Side-chain edits in a minibinder against a phage connector protein

A phenylalanine sits near the end of a helix, its large aromatic ring close to a cluster of small alanines. It is the most distinctive residue of this site on the target, a phage gp6-like head-tail connector protein from Rhizobiaceae. The binder is a 65-residue miniprotein with three helices. Every structure here is predicted, and every binding outcome is computed from those structures rather than measured.

Target sequence: MTEDFEMEAAVSLDAMIKRHIAALSATSEAVREWDERRAAGDVTNVAYSNALLEVTKEEEAARLRIVQHQPCDDRESGLKLAYIAAYLFATGGSLKQDEMEAVMRTAEPFT

Starting binder sequence: MSRQLREFLELARASARDPDSPEARRAYERWARRLVRENGEEAEEELDETVRRGKRLRRRRKARQ

Each variant is made from the best design so far, called the parent, and is compared with it. Edits are always in the binder. The starting design cannot be placed reliably on the target, so at first there are no contacts to reason from.

Variant 1. The edit is tryptophan 31 to histidine, in the second helix. Its predicted effect is unfavorable for binding, and the parent stays. The variant has no dependable placement either, so contacts cannot explain the result, though a smaller, more polar ring offers less hydrophobic surface to bury.

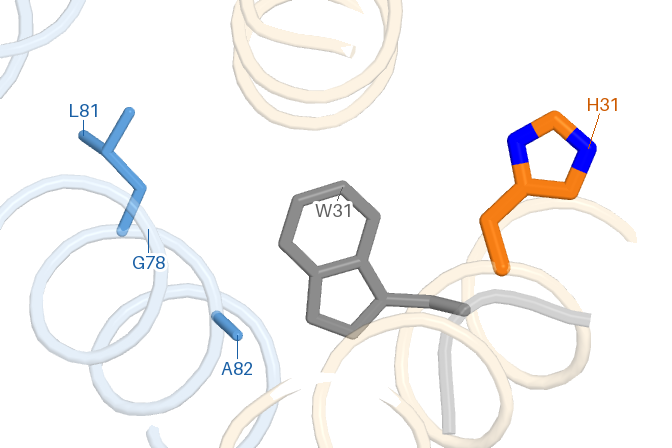
Tryptophan 31 to histidine, with the old side chain in gray, the new one in orange, and target Gly78, Leu81 and Ala82 in blue. Each close-up shows one of several predicted models, with close polar atoms joined by dashes; the text goes by what most predictions agree on, which may be fewer bonds.

Variant 2. Changing tryptophan 31 to glycine removes the side chain altogether. If this edit is applied, binding is expected to go down, so it is dropped. The placement remains uncertain. Glycine tends to destabilize helices, but the two substitutions together suggest that the large ring itself is useful.

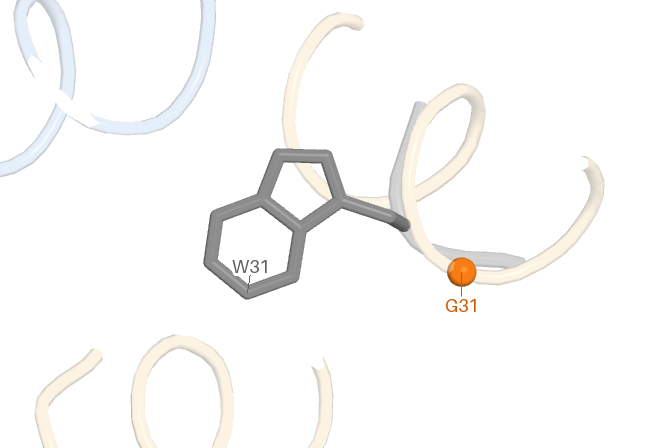
Tryptophan 31 to glycine, with the parent overlaid on the variant's pose and no target residue near enough to draw.

Variant 3. Glutamine 4 to asparagine shortens an amide side chain in the first helix, with no known contacts, by one carbon. This variant is predicted to bind far more avidly than the parent and takes its place. The binder now has a well-defined position on the target. Yet Asn4 only grazes target Gly78 and Leu81, too little to explain so large a gain.

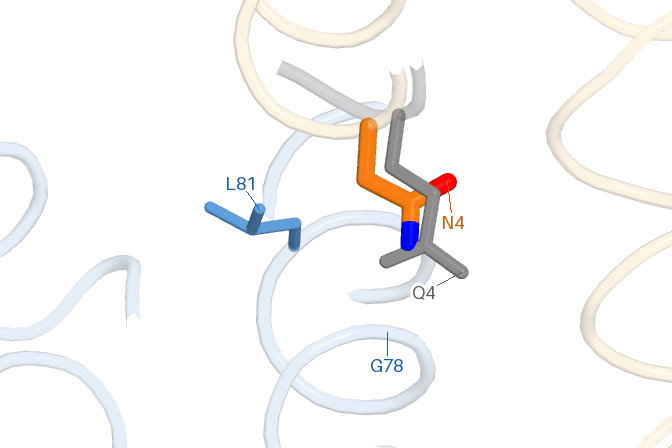
Glutamine 4 to asparagine, beside target Gly78 and Leu81.

Variant 4. The edits are phenylalanine 8 to isoleucine, tyrosine 28 to serine and lysine 55 to glutamate. Phe8 nestles among target Leu81, Ile84, Ala85, Met100 and Val103. Tyr28 covers target Ala86 and Phe89, and Lys55 also leans on that phenylalanine. Predicted affinity after these edits is greatly reduced, and none is kept. The binder no longer docks reliably. Removing two aromatic rings from hydrophobic patches is a plausible cause, but the edits cannot be judged separately.

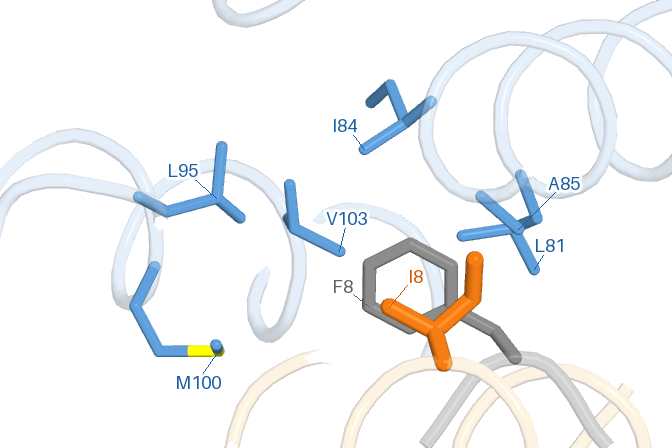
Phenylalanine 8 to isoleucine, among target Leu81, Ile84, Ala85, Leu95, Met100 and Val103.

Variant 5. This combines leucine 9 to tryptophan, proline 19 to leucine and tryptophan 31 to leucine. Leu9 touches target Met104, Pro19 meets target Gly92 from a loop, and Trp31 lies across target Leu81, Ala82 and Ala85. The effect on modelled binding is severely detrimental, so the parent stands. No trustworthy placement remains. Crowding at position 9, a floppier loop or thinner coverage at position 31 could each contribute.

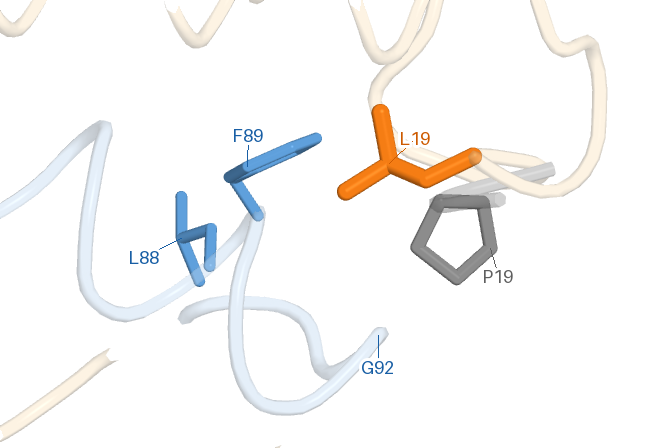
Proline 19 to leucine, overlaid on the parent's pose, near target Leu88, Phe89 and Gly92.

Variant 6. Alanine 24 to isoleucine comes with leucine 35 to proline and glutamate 46 to proline. Ala24 rests on target Phe89, Leu35 on target Gly78 and Ala82, and Glu46 on target Ile21. The predicted grip loosens sharply, and the edits are discarded. The binder's position again becomes uncertain. Proline lacks the backbone hydrogen that a helix needs for bonding, so placing one in each of two helices probably disturbs the fold.

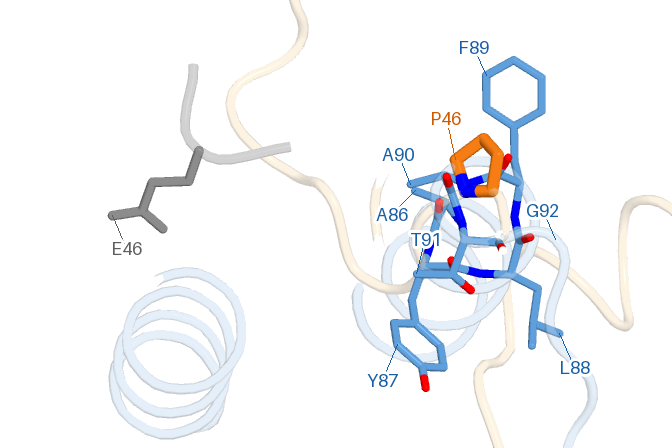
Glutamate 46 to proline, overlaid on the parent's pose, with target residues Ala86 through Gly92.

Variant 7. The edits are leucine 11 to valine, leucine 35 to valine and arginine 53 to isoleucine. Leu11 touches target Ala85 and Phe89, Leu35 touches target Gly78 and Ala82, and Arg53, in the third helix, hydrogen-bonds to target Ser25. The computed effect is strongly favorable for binding, and all three pass into the new parent. Val11 keeps target Ala85, Val35 meets target Leu79 and Ala82, and Ile53 lies against target Leu24 and Ser25. Elsewhere, binder Asn4 gains a hydrogen bond to the backbone of target Asp74, and binder Phe8 reaches target Leu88. Compact side chains may let the helices seat more snugly.

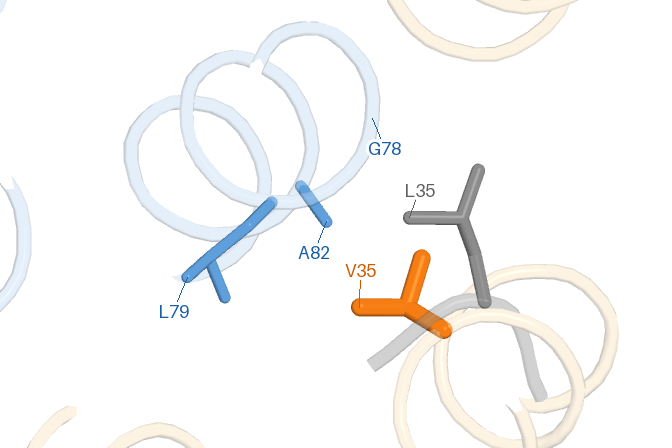
Leucine 35 to valine, beside target Gly78, Leu79 and Ala82.

Variant 8. Isoleucine 53 to arginine reverses one of those edits, at the contact with target Leu24 and Ser25. If it is applied, binding is predicted to fall steeply, so isoleucine stays. Arginine regains its hydrogen bond to target Ser25 and touches Ile21 but leaves Leu24, while binder Asn4 loses its backbone bond to target Asp74. This isolates position 53, where hydrophobic contact seems worth more than a hydrogen bond that water could also supply.

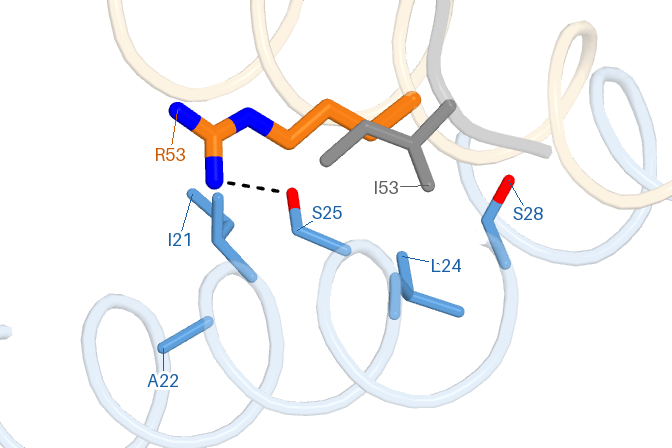
Isoleucine 53 to arginine, with target Ile21, Ala22, Leu24, Ser25 and Ser28.

Variant 9. The third helix takes glutamate 46 to isoleucine, leucine 57 to phenylalanine and arginine 64 to lysine. Glu46 touches target Ile17 and Ile21, near the like-charged Asp14. Leu57 fits among target Leu24, Thr27, Ser28 and Val31, and Arg64 forms a salt bridge with target Asp35. The variant is expected to bind far less avidly than the parent and is set aside. Ile46 shifts to target Tyr83, Phe57 trades target Leu24 for Thr91, and Lys64 finds no stable partner. Any relief of charge repulsion is apparently outweighed by the lost contacts.

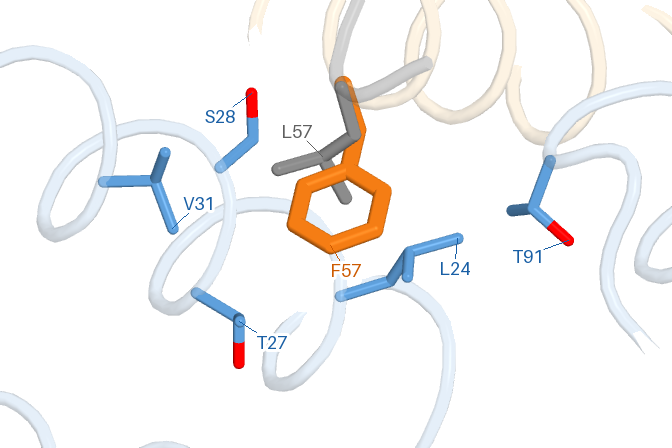
Leucine 57 to phenylalanine, with target Leu24, Thr27, Ser28, Val31 and Thr91.

Variant 10. Arginine 56 to proline replaces a third-helix residue that only brushes target Ser28. Computed affinity after the edit is reduced, and arginine is retained. Pro56 makes no lasting contact. With so little interface at stake, the cost probably comes from straining the helix that carries binder Ile53 and Leu57.

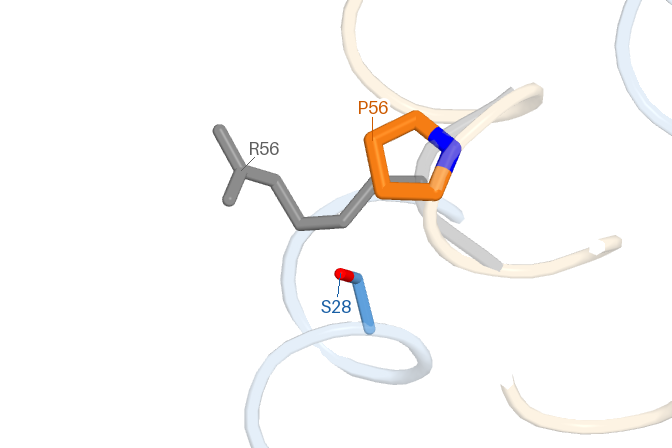
Arginine 56 to proline, near target Ser28.

Variant 11. Threonine 50 to isoleucine alters a residue that hydrogen-bonds to target Tyr83 and touches both that ring and Tyr87. The effect on predicted binding is roughly neutral, and the parent is kept. Ile50 still meets both tyrosines and adds target Ile21 and Leu24. However, the hydrogen bond goes, as does the salt bridge from binder Arg60 to target Asp35. Hydrophobic gains and polar losses appear to cancel.

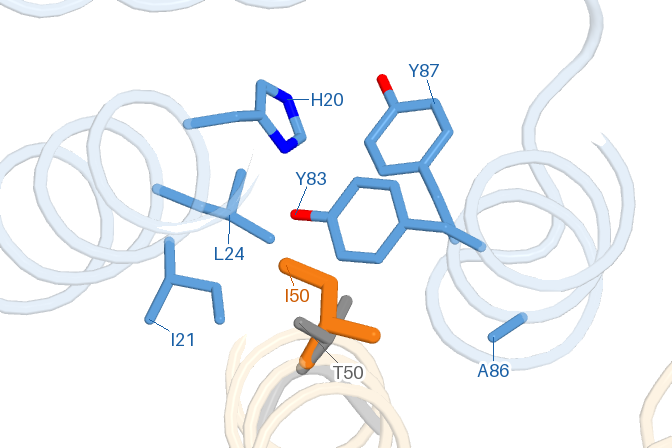
Threonine 50 to isoleucine, among target His20, Ile21, Leu24, Tyr83, Ala86 and Tyr87.

Variant 12. Valine 35 to phenylalanine puts a ring where the second helix meets target Leu79 and Ala82. The modelled grip loosens, so valine remains. Phe35 touches only target Gly78. Binder Trp31 loses target Ala85, and binder Asn4 loses its backbone bond to target Asp74. The ring may be too bulky for this gap, nudging its neighbors out of position.

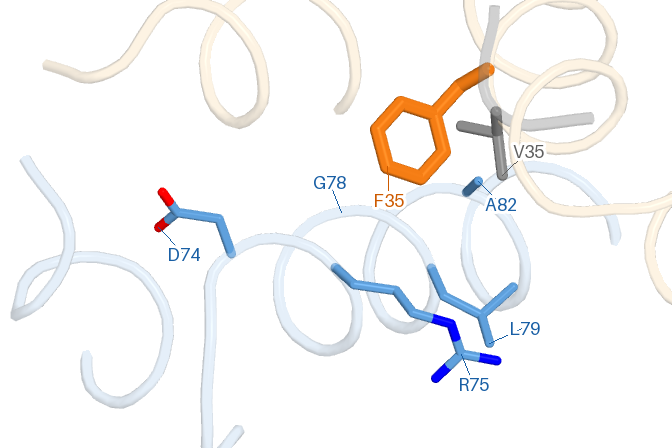
Valine 35 to phenylalanine, with target Asp74, Arg75, Gly78, Leu79 and Ala82.

Variant 13. Lysine 55 to arginine keeps the positive charge on a side chain lying against target Phe89 and Ala90. The predicted effect is about neutral for binding, and the edit is not carried forward. Arg55 keeps only the alanine contact, which suggests that touching the target's ring from this position adds little.

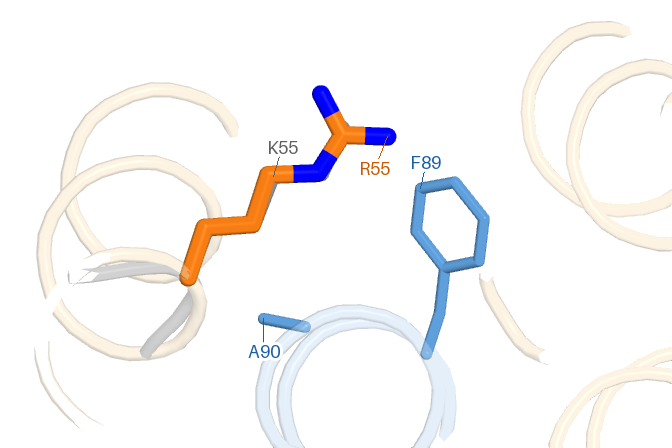
Lysine 55 to arginine, beside target Phe89 and Ala90.

Variant 14. Lysine 55 to tyrosine brings an uncharged ring to the same contact with target Phe89 and Ala90. If this edit is made, binding is expected to stay about flat, and the parent continues. Tyr55 merely skims target Ala90, while binder Val51 loses target Phe89 and binder Val35 gains target Gly78. Position 55 seems not to require a positive charge.

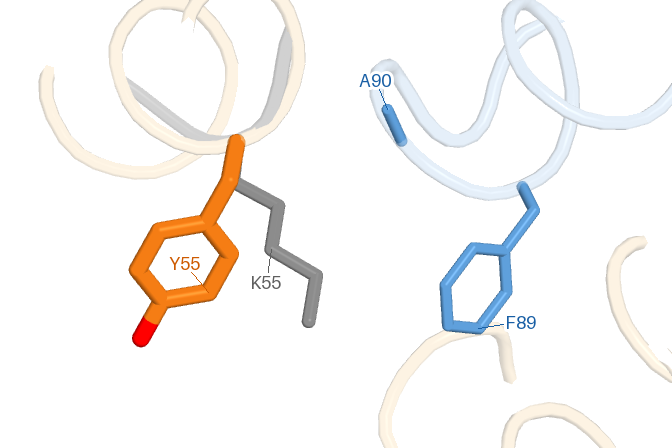
Lysine 55 to tyrosine, beside target Phe89 and Ala90.

Variant 15. The edits are asparagine 4 to arginine, valine 11 to methionine and arginine 58 to methionine. Asn4 hydrogen-bonds to both the backbone and side chain of target Asp74, and Val11 touches target Ala85. Arg58 bonds to the backbone of target Ala90 and rests on Thr91. The variant is predicted to bind much less avidly than the parent and is dropped. Arg4 keeps the backbone bond and forms a salt bridge with target Asp74, and Met11 keeps target Ala85, but Met58 cannot replace arginine's hydrogen bond. Binder Leu5, Val35 and Asn39 also lose packing contacts, so the new salt bridge may come with poorer seating overall.

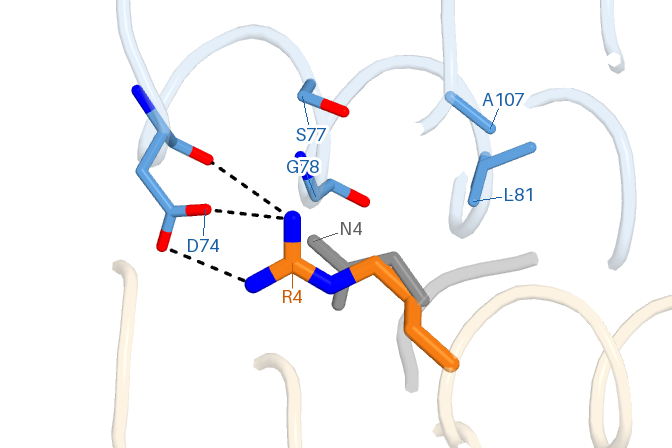
Asparagine 4 to arginine, with target Asp74, Ser77, Gly78, Leu81 and Ala107.

Variant 16. Isoleucine 53 to threonine places a smaller, more polar branched residue against target Leu24 and Ser25. Predicted affinity is reduced, and isoleucine is kept. Thr53 touches the same pair, while binder Arg60 swings from target Val31 and Asp35 to Ser28. As with arginine here, the likely weakness is poorer hydrophobic coverage of the target's leucine.

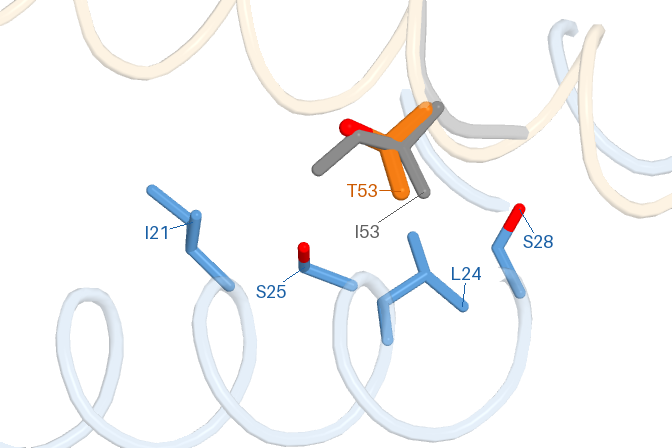
Isoleucine 53 to threonine, with target Ile21, Leu24, Ser25 and Ser28.

Variant 17. This joins arginine 25 to lysine, glutamate 42 to isoleucine and leucine 57 to phenylalanine. Arg25 lies on target Phe89, Glu42 forms a salt bridge with target Lys18, and Leu57 contacts target Leu24, Thr27, Ser28 and Val31. The effect on computed binding is detrimental, leaving the parent in place. Lys25 hardly reaches the target's ring, Ile42 has no charge to pair, and Phe57 retains only target Ser28 and Val31. All three positions give something up, so the cost may be shared.

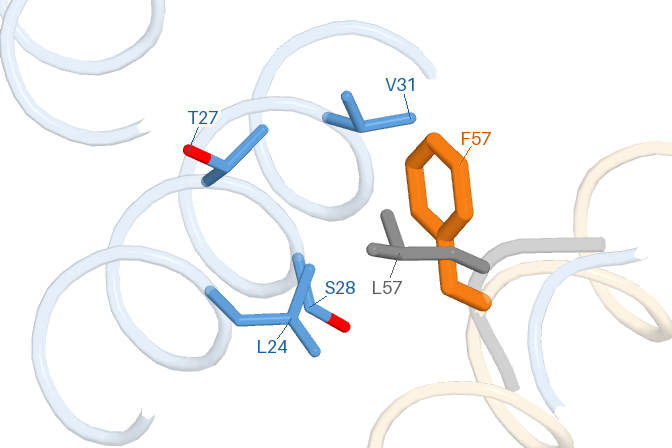
Leucine 57 to phenylalanine, with target Leu24, Thr27, Ser28 and Val31.

Variant 18. The edits are serine 15 to methionine, glutamate 49 to aspartate and arginine 64 to lysine. Ser15 lightly touches target Leu88, Phe89 and Gly92, Glu49 grazes target Ile21, and Arg64 lies against target Asp35 in a salt bridge. The predicted grip loosens greatly, and none is adopted. Met15 settles on target Phe89, Asp49 changes little, and Lys64 keeps the bridge without the packing. Binder Ala24 loses target Phe89 and binder Val11 loses target Ala85. Methionine may be crowding them, though this variant does not isolate it.

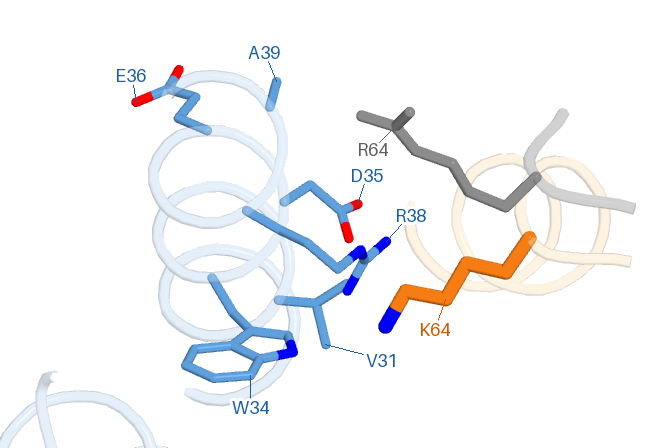
Arginine 64 to lysine, with target Val31, Trp34, Asp35, Glu36, Arg38 and Ala39.

Variant 19. Serine 2 to arginine changes a residue just before the first helix, in faint contact with target Ala107 and Glu108. The modelled effect is strongly unfavorable for binding, so serine stays. Arg2 forms a salt bridge with target Asp74, while binder Asn4 loses its bond to that residue's backbone and its contact with target Gly78. The arginine seems to compete for the aspartate, displacing a more useful interaction.

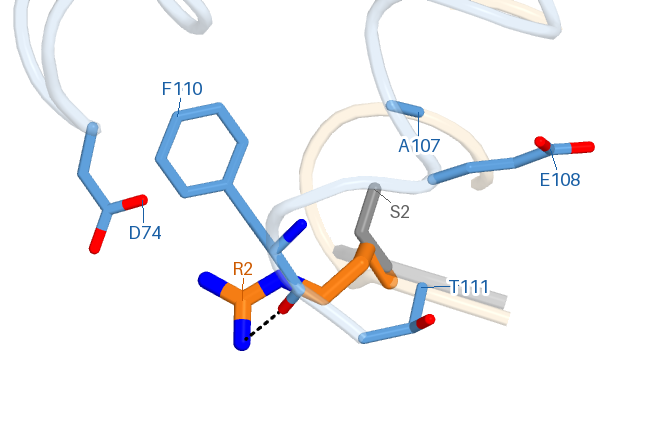
Serine 2 to arginine, with target Asp74, Ala107, Glu108, Phe110 and Thr111.

The best design overall is variant 7, predicted to bind far better than the start and with a confidently modelled interface. It carries glutamine 4 to asparagine, leucine 11 to valine, leucine 35 to valine and arginine 53 to isoleucine.

Final binder sequence: MSRNLREFLEVARASARDPDSPEARRAYERWARRVVRENGEEAEEELDETVRIGKRLRRRRKARQ

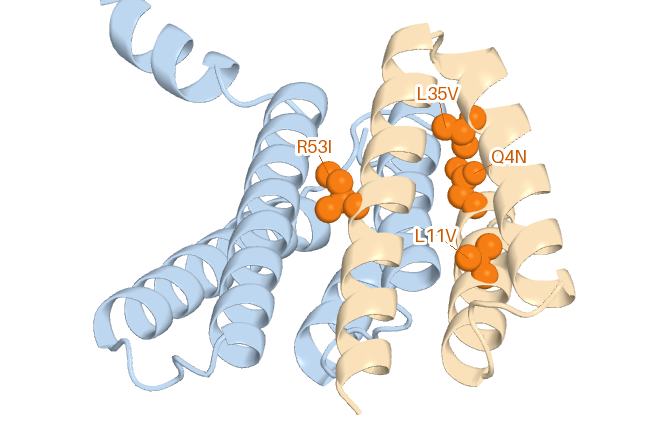
The final complex, with the target in pale blue, the binder in pale orange and the side chains that differ from the start as orange spheres.

Against this target, the predictions favor a hydrophobic center on intact helices. Binder Phe8, Tyr28 and Trp31 lay aromatic rings over the target's alanine-rich stretch from Leu81 to Phe89, although only Trp31 is tested alone. Compact residues suit the contacts around them: valine over phenylalanine at binder position 35, and isoleucine over arginine or threonine at 53, facing target Leu24. Binder Leu57 covers that same leucine, a contact phenylalanine loses in both combinations that include it.

At the edges, the predictions favor a short amide at binder position 4, free to hydrogen-bond with target Asp74. The best design also pairs binder Glu42 with target Lys18, binder Arg58 with the backbone of target Ala90, and binder Arg64 with target Asp35, though their separate worth is untested. Binder position 50 accepts threonine or isoleucine, and 55 accepts lysine, arginine or tyrosine. The models disfavor proline within helices, a bulky ring at position 35, and an arginine at position 2 that gains a salt bridge at its neighbor's expense.